Mutating a minibinder against an NTF2 family protein from Pseudomonas thermotolerans

The starting design was a 63-residue helical minibinder that lay across the strands of its target, a nuclear transport factor 2 (NTF2) family protein from Pseudomonas thermotolerans.

Target sequence: MSPMQLISETLKRLGRLHALALEEFGAAFAADYRQCVDGVELDRAGFLRHLEALRAATRYLEVRILAAASEGGQVFTHHLVEVEKTDGHRARVEVLARFQVADGLIRRCDELTRLLAGSAADRDLGSRC

Starting binder: MSEEDKEAEEKRKRQIKAYEDVFEAVFPTKAKAILRRILEFMKDKLGNSPEFERLKRKFEALN

Structure prediction before any mutation:
Amino acid sequence: MSPMQLISETLKRLGRLHALALEEFGAAFAADYRQCVDGVELDRAGFLRHLEALRAATRYLEVRILAAASEGGQVFTHHLVEVEKTDGHRARVEVLARFQVADGLIRRCDELTRLLAGSAADRDLGSRC
Amino acid sequence: MSEEDKEAEEKRKRQIKAYEDVFEAVFPTKAKAILRRILEFMKDKLGNSPEFERLKRKFEALN
């Protein structure tokens, strides 16, 4: 599986967050995985806790890939994340991400995010734990 | 400078570096649409900076 295919499939699985087995999903990530969102870093366990928190706070999540590029073991995406929160309000986040892939595993993700719709309380949706 | 001002400036510098790092990683691909969007995010969230102007000039030099 190419790095591009791995990342595309990983993002599609993330769009299915509410049916996702997080322990199995986490197997796509290296044990020393680091995620950096707008300069704030999480390790692998922190990232999975973030996904648990996001699942608990939302009714659904949708991911849409707008553009992607790759070079070597790196994949770059421009994608949208849309959520409906449990209170019925919606948030939409635009993401520019760099993924680093090695040995069939995701080792690092650097995300730059922009809140397109929602409230100021939604600005940490990408890193909330 | 207060402790709060120092913390805010350190956070801003970390955020600027995050934009720089992603921009520089994307740059060899010559993906202009992604590079432009990185600059737009950077300007919108962090405003002007010497780092932003350097990246913008680098982007504009792509032909």

From the binder's first helix, Y19 and V22 rested on target L112, and A25 on target F76 and R98. V26 and T29, in the following loop, also met target F76. On the second helix, I38 and F41 covered target L96 and L112, while R37, D44 and K45 formed salt bridges with target E94, R114 and D38, respectively.

Nothing here was measured: all structures and binding effects are computational predictions. A script chose the mutations, and each design was built on and compared with the best so far, the incumbent. Mutations always refer to the binder.

1. In the V22R, V26T, D44S variant, predicted recognition of the target was much poorer. No reliable pose emerged. Previously, V22 had touched target L112, V26 target F76, and D44 had paired with target R114. Putting charged or polar groups at two greasy contacts while removing a salt bridge was plausibly too much, though the blame could not be divided.

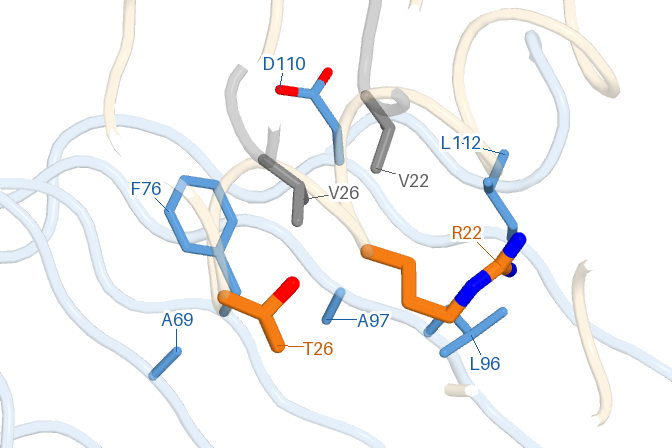
V22R and V26T laid onto the earlier pose near target F76, L96 and L112, with old side chains gray, new ones orange and target residues blue. In every panel, a dashed line is a polar contact in that particular model; the text follows the consensus of the predictions, so the two can differ.

2. The modelled effect of Q15Y and F41W on target engagement was a large reduction. Position 15, on the first helix, still only grazed target D38. W41 kept the phenylalanine's contacts and added target V95, but binder K45 lost its salt bridge to target D38. The bigger ring may have disturbed the neighbouring fit.

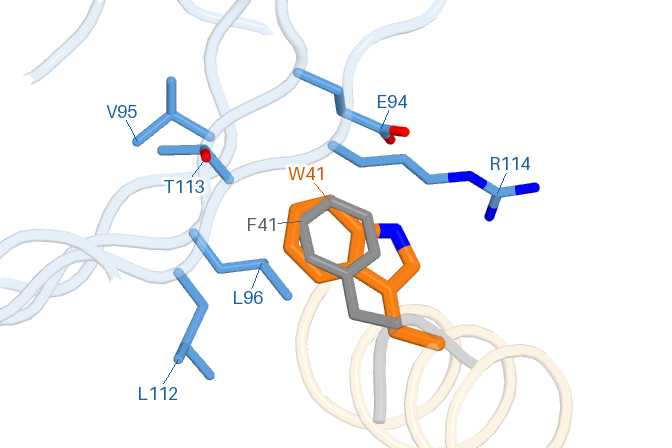
F41W with target E94, V95, L96 and L112 to R114.

3. As for I34V, R37Y and F41Y, this binder was predicted to bind far more loosely. It could not be placed with confidence. All three sat on the second helix, where I34 had only skimmed the target. R37Y removed the charge that paired with target E94, and F41Y brought a hydroxyl to a partly hydrophobic patch. Either could have hurt.

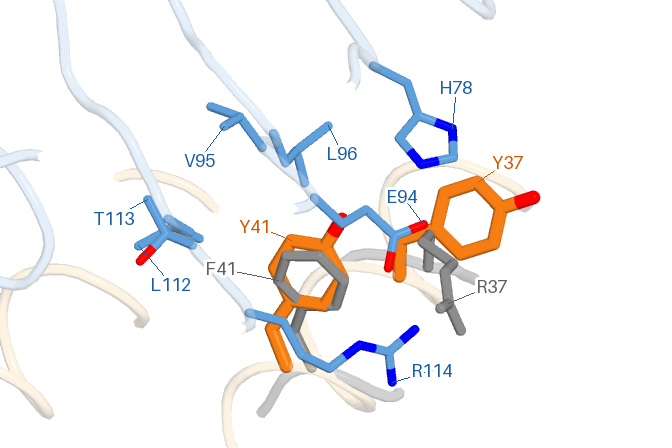
F41Y and R37Y among target H78, E94, L96, L112 and R114.

4. Carrying R14K, the modelled complex appeared about as stable as the incumbent. Both side chains merely brushed target G39 from the first helix, so this exchanged one positive charge for another at the rim. The starting design stayed in place.

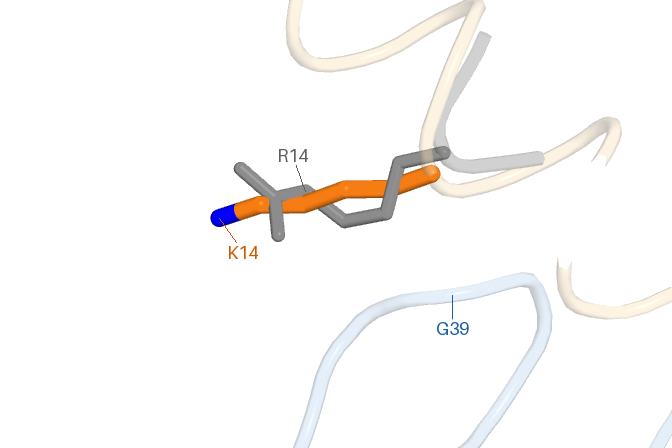
R14K beside target G39.

5. With F41V, D44E and E60D, predicted recognition was better, and this became the incumbent. V41 touched only target L96 and R114, giving up the ring's contacts with target E94, L112 and T113. E44 kept the salt bridge to target R114, and position 60, on the third helix, stayed clear of the interface. Binder I34 gained packing on target A67, and R37 on target E94. Perhaps the smaller residue let the second helix settle, but no mutation was tested alone.

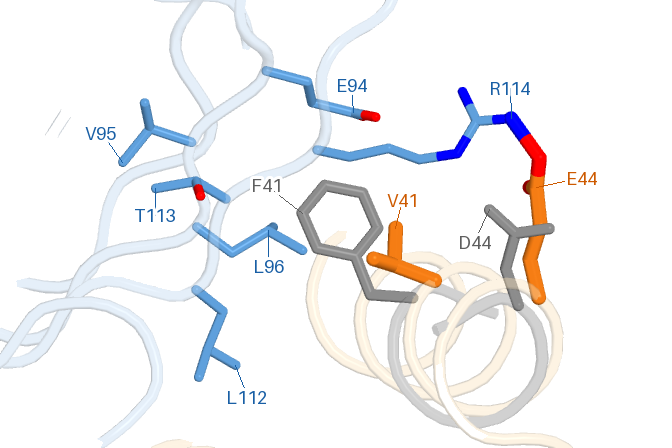
F41V and D44E with target E94, L96, L112 and R114.

6. A25G, T29E and E44D sharply reduced predicted engagement. G25 and E29 both left target F76, G25 also left target R98, and the shorter D44 hardly reached target R114. The pose shifted, separating binder V22, V26 and R37 from target L112, F76 and H78, respectively. New contacts by binder R14 and A18, around target G39 and D110, apparently did not compensate.

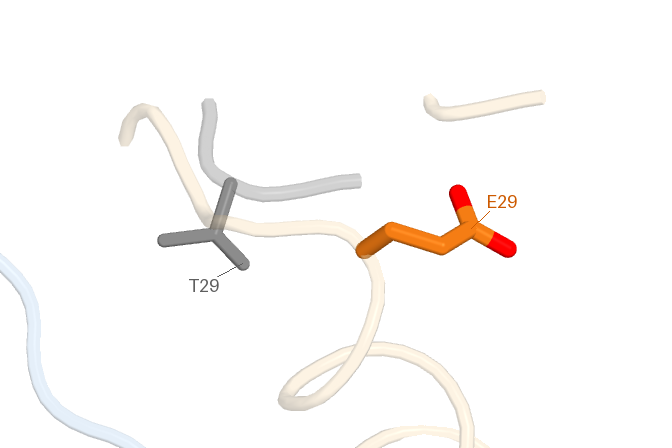
T29E with the old binder laid onto the new pose and no target residue close enough to draw.

7. With D21R, the binder was expected to bind about as tightly as the incumbent. D21, on the first helix, had made no lasting contact. The arginine formed a salt bridge with target D110 but also approached the positive target R108, so attraction and repulsion may have cancelled. The mutation was not kept.

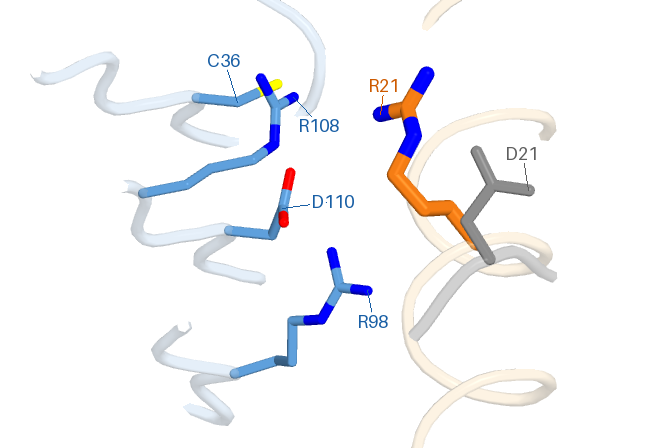
D21R near target R98, R108 and D110.

8. Carrying V26I, the complex appeared less stable in the prediction. Both residues packed against target F76 from the loop, so the contacts did not explain the loss. Since this mutation came alone, a reasonable inference is that the site had little room for an extra carbon.

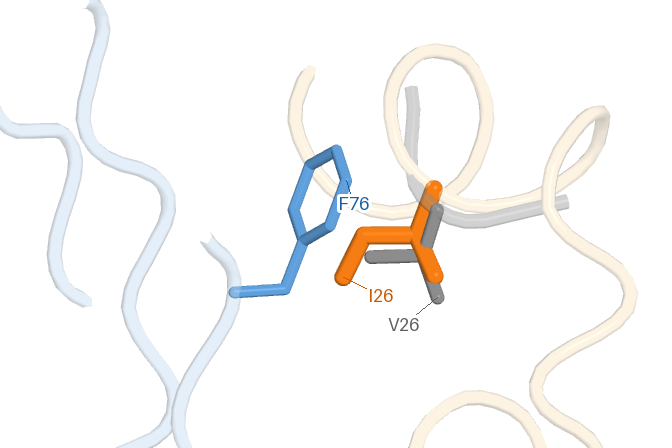
V26I against target F76.

9. In the Y19N, V41I, E44H variant, computed recognition was much poorer. No dependable pose was found. Asparagine removed the ring that had lain on target L112, isoleucine added bulk by target L96 and R114, and histidine took away the negative partner of target R114. Any of these could have contributed.

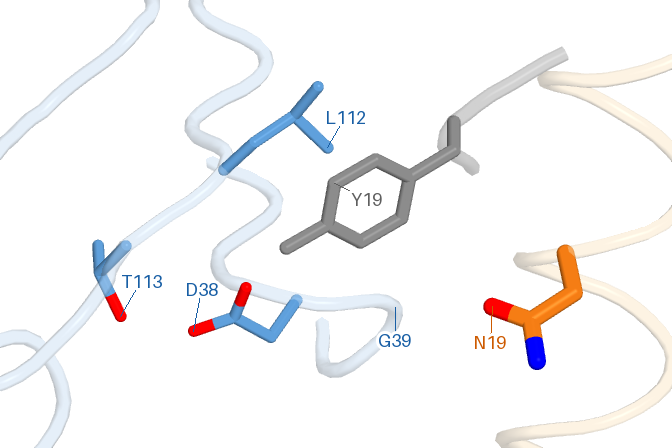
Y19N laid onto the earlier pose near target D38, G39, L112 and T113.

10. The predicted effect of A25R, I34T and I38F was a steep drop in engagement. Again the placement was uncertain. A25R put a positive charge where alanine had touched target F76 and R98, I34T made the contact with target A67, A68 and F76 more polar, and I38F put a rigid ring over target L96 and L112. Repulsion, lost hydrophobic surface and crowding were all possible.

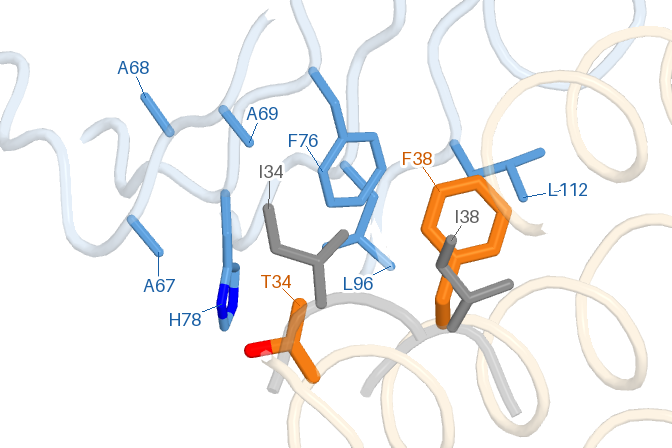
I34T and I38F near target A67 to A69, F76, L96 and L112.

11. Given V22A, V41L and E44A, the binder was predicted to hold the target far more loosely. L41 kept the valine's partners, but A22 scarcely reached target L112, A44 lost the salt bridge to target R114, and the pose moved. Trimming a contact on each interface helix probably loosened the fit, although the leucine could not be cleared.

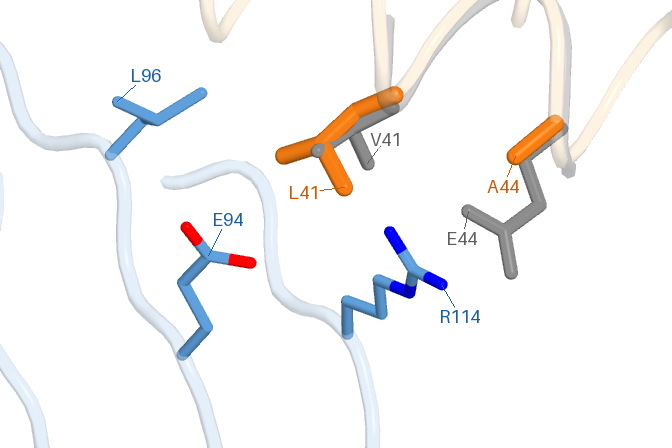
V41L and E44A with target E94, L96 and R114.

12. Carrying F27P, the modelled complex appeared more stable, making this the new incumbent. F27, in the loop, had no persistent target contact, whereas proline packed on target E71 and F76. Binder K30 gained a hydrogen bond to the backbone of target S70, and I34 traded target A68 for T77, while T29 left target F76. Replacing the aromatic ring may have let the loop sit more comfortably.

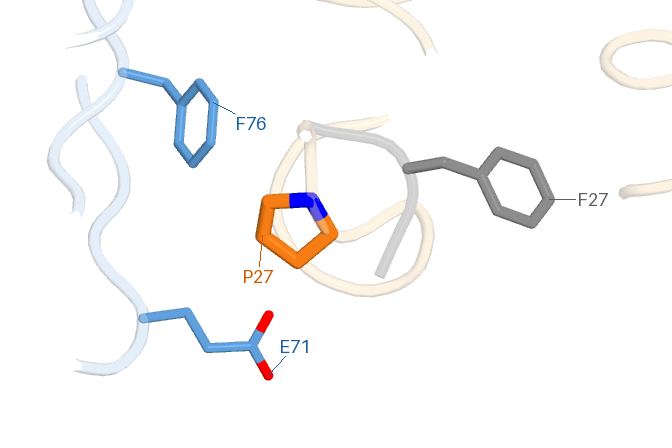
F27P beside target E71 and F76.

13. With Q15E and S49I, predicted recognition improved, and both were carried forward. The contacts offered little explanation. E15 packed on target D38 as glutamine had in the incumbent, now bringing like charges together, and loop position 49 stayed off the target. Binder R14 gained packing on target G39, but neither mutation could be credited individually.

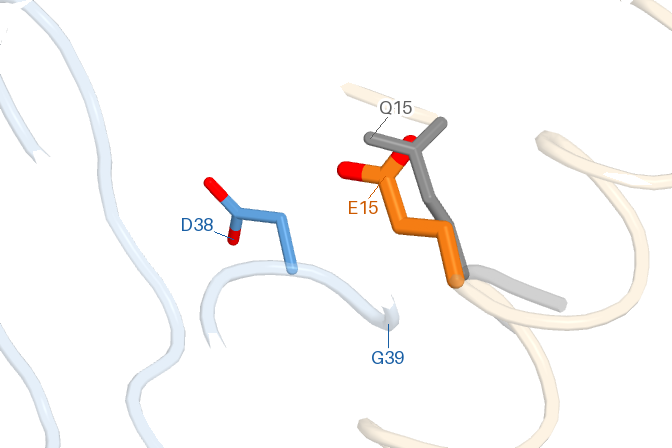
Q15E near target D38 and G39.

14. V26L, P27F and K30G greatly reduced computed engagement. L26 still met target F76, but F27 lost the proline's contacts, G30 lost the hydrogen bond to target S70, and binder I34 slipped off target F76. The result fitted earlier hints that this loop disfavored extra bulk at 26 and phenylalanine at 27. Glycine may also have made it floppier.

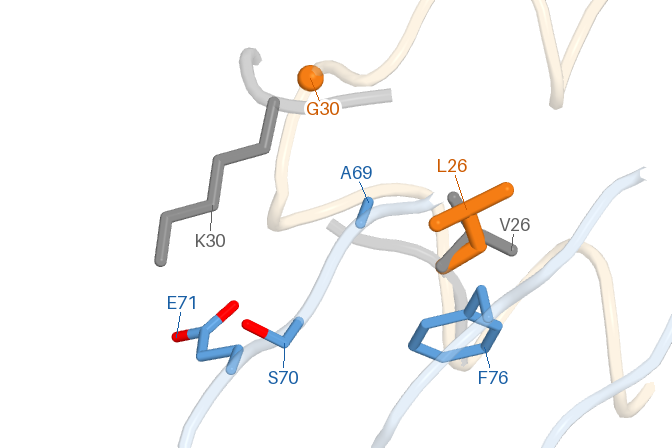
V26L and K30G near target A69, S70, E71 and F76.

15. As for P27L, predicted binding was about level with the incumbent. Leucine made no stable target contact and binder K30 lost its hydrogen bond, while T29 and I34 regained target F76 and A68, respectively. Proline's particular contacts therefore seemed replaceable, and the earlier gain may have owed more to removing phenylalanine. P27 stayed.

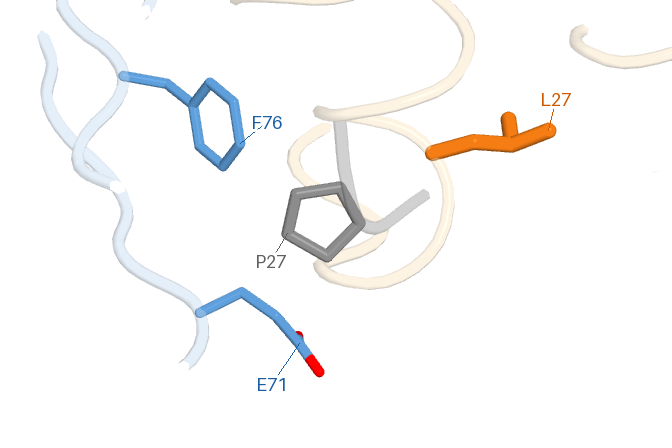
P27L beside target E71 and F76.

16. Carrying R36E, the complex appeared as stable as the incumbent in the model. Neither residue engaged the target from this spot on the second helix, which probably explains why a charge reversal made so little difference. R36 was retained.

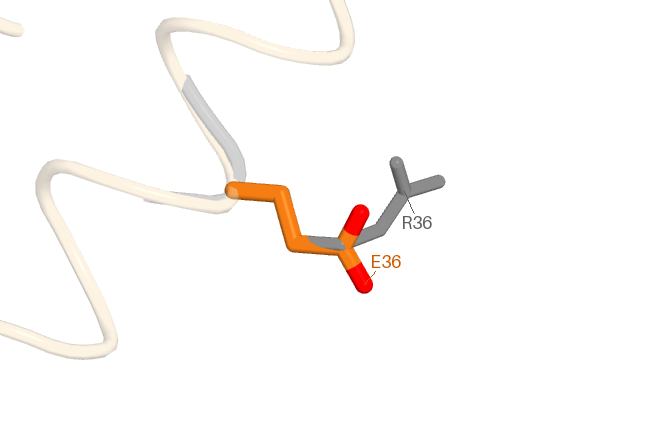
R36E, with no target residue close enough to draw.

17. In the A25W variant, predicted recognition was intact. Tryptophan kept alanine's contacts with target F76 and R98 and extended to target D110. The end of the first helix evidently had room for a large ring, but the added surface brought no clear benefit, and A25 remained.

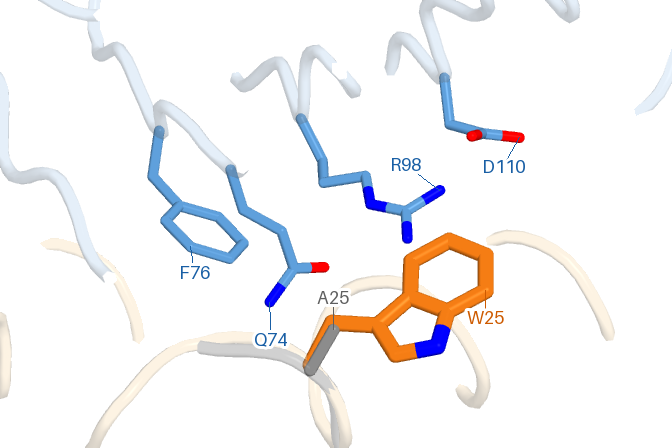
A25W among target Q74, F76, R98 and D110.

18. R14H left modelled engagement comparable to the incumbent. Histidine lay against target G39 as arginine had. Together with the lysine result, this suggested an undemanding edge position, and the mutation was not adopted.

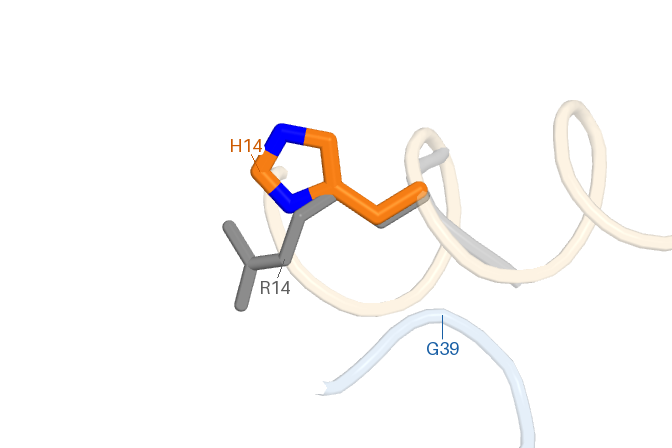
R14H beside target G39.

The best overall was design 13, carrying Q15E, F27P, F41V, D44E, S49I and E60D. It was predicted to bind far better than the start, with a confidently modelled interface.

Final binder: MSEEDKEAEEKRKREIKAYEDVFEAVPPTKAKAILRRILEVMKEKLGNIPEFERLKRKFDALN

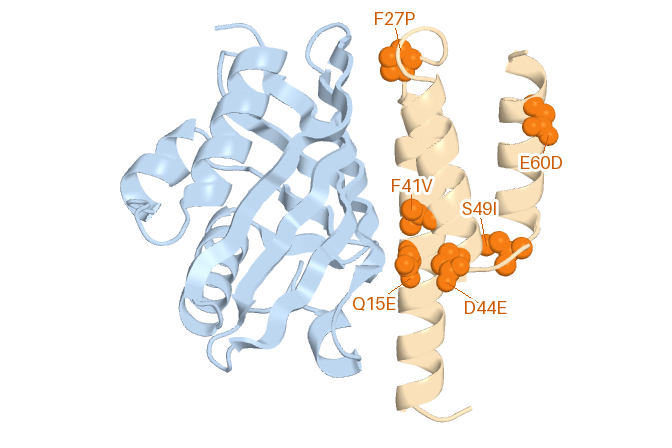
The whole final complex, with the target pale blue, the binder pale orange and side chains that differ from the start as orange spheres.

So what does this target want? The predictions favor hydrophobic cover for target F76, L96 and L112, supplied by binder Y19, V22, A25, V26, I34 and I38. Designs that stripped these contacts or made them polar fared badly, though always with several mutations at once. The clearest single-mutation lessons were in the loop: valine over isoleucine at 26, and proline over phenylalanine at 27, with leucine about as good as proline.

Around that patch, the predictions favor keeping binder R37 opposite target E94, and K45 by target D38 and the backbone of target T113. Next to target R114, the preferred combination was a compact V41 with E44, although the final model showed E44 packing there without its earlier salt bridge. Binder positions 14, 21 and 36 tolerated the substitutions tried, and 25 accepted tryptophan.

The predictions argue against combining bulkier residues at 38 or 41 with other interface changes, and against shortening the side chains at 22 and 44 together. Nor do they reward contacts for their own sake: a new salt bridge at 21 and a larger footprint at 25 each left predicted binding about where it was.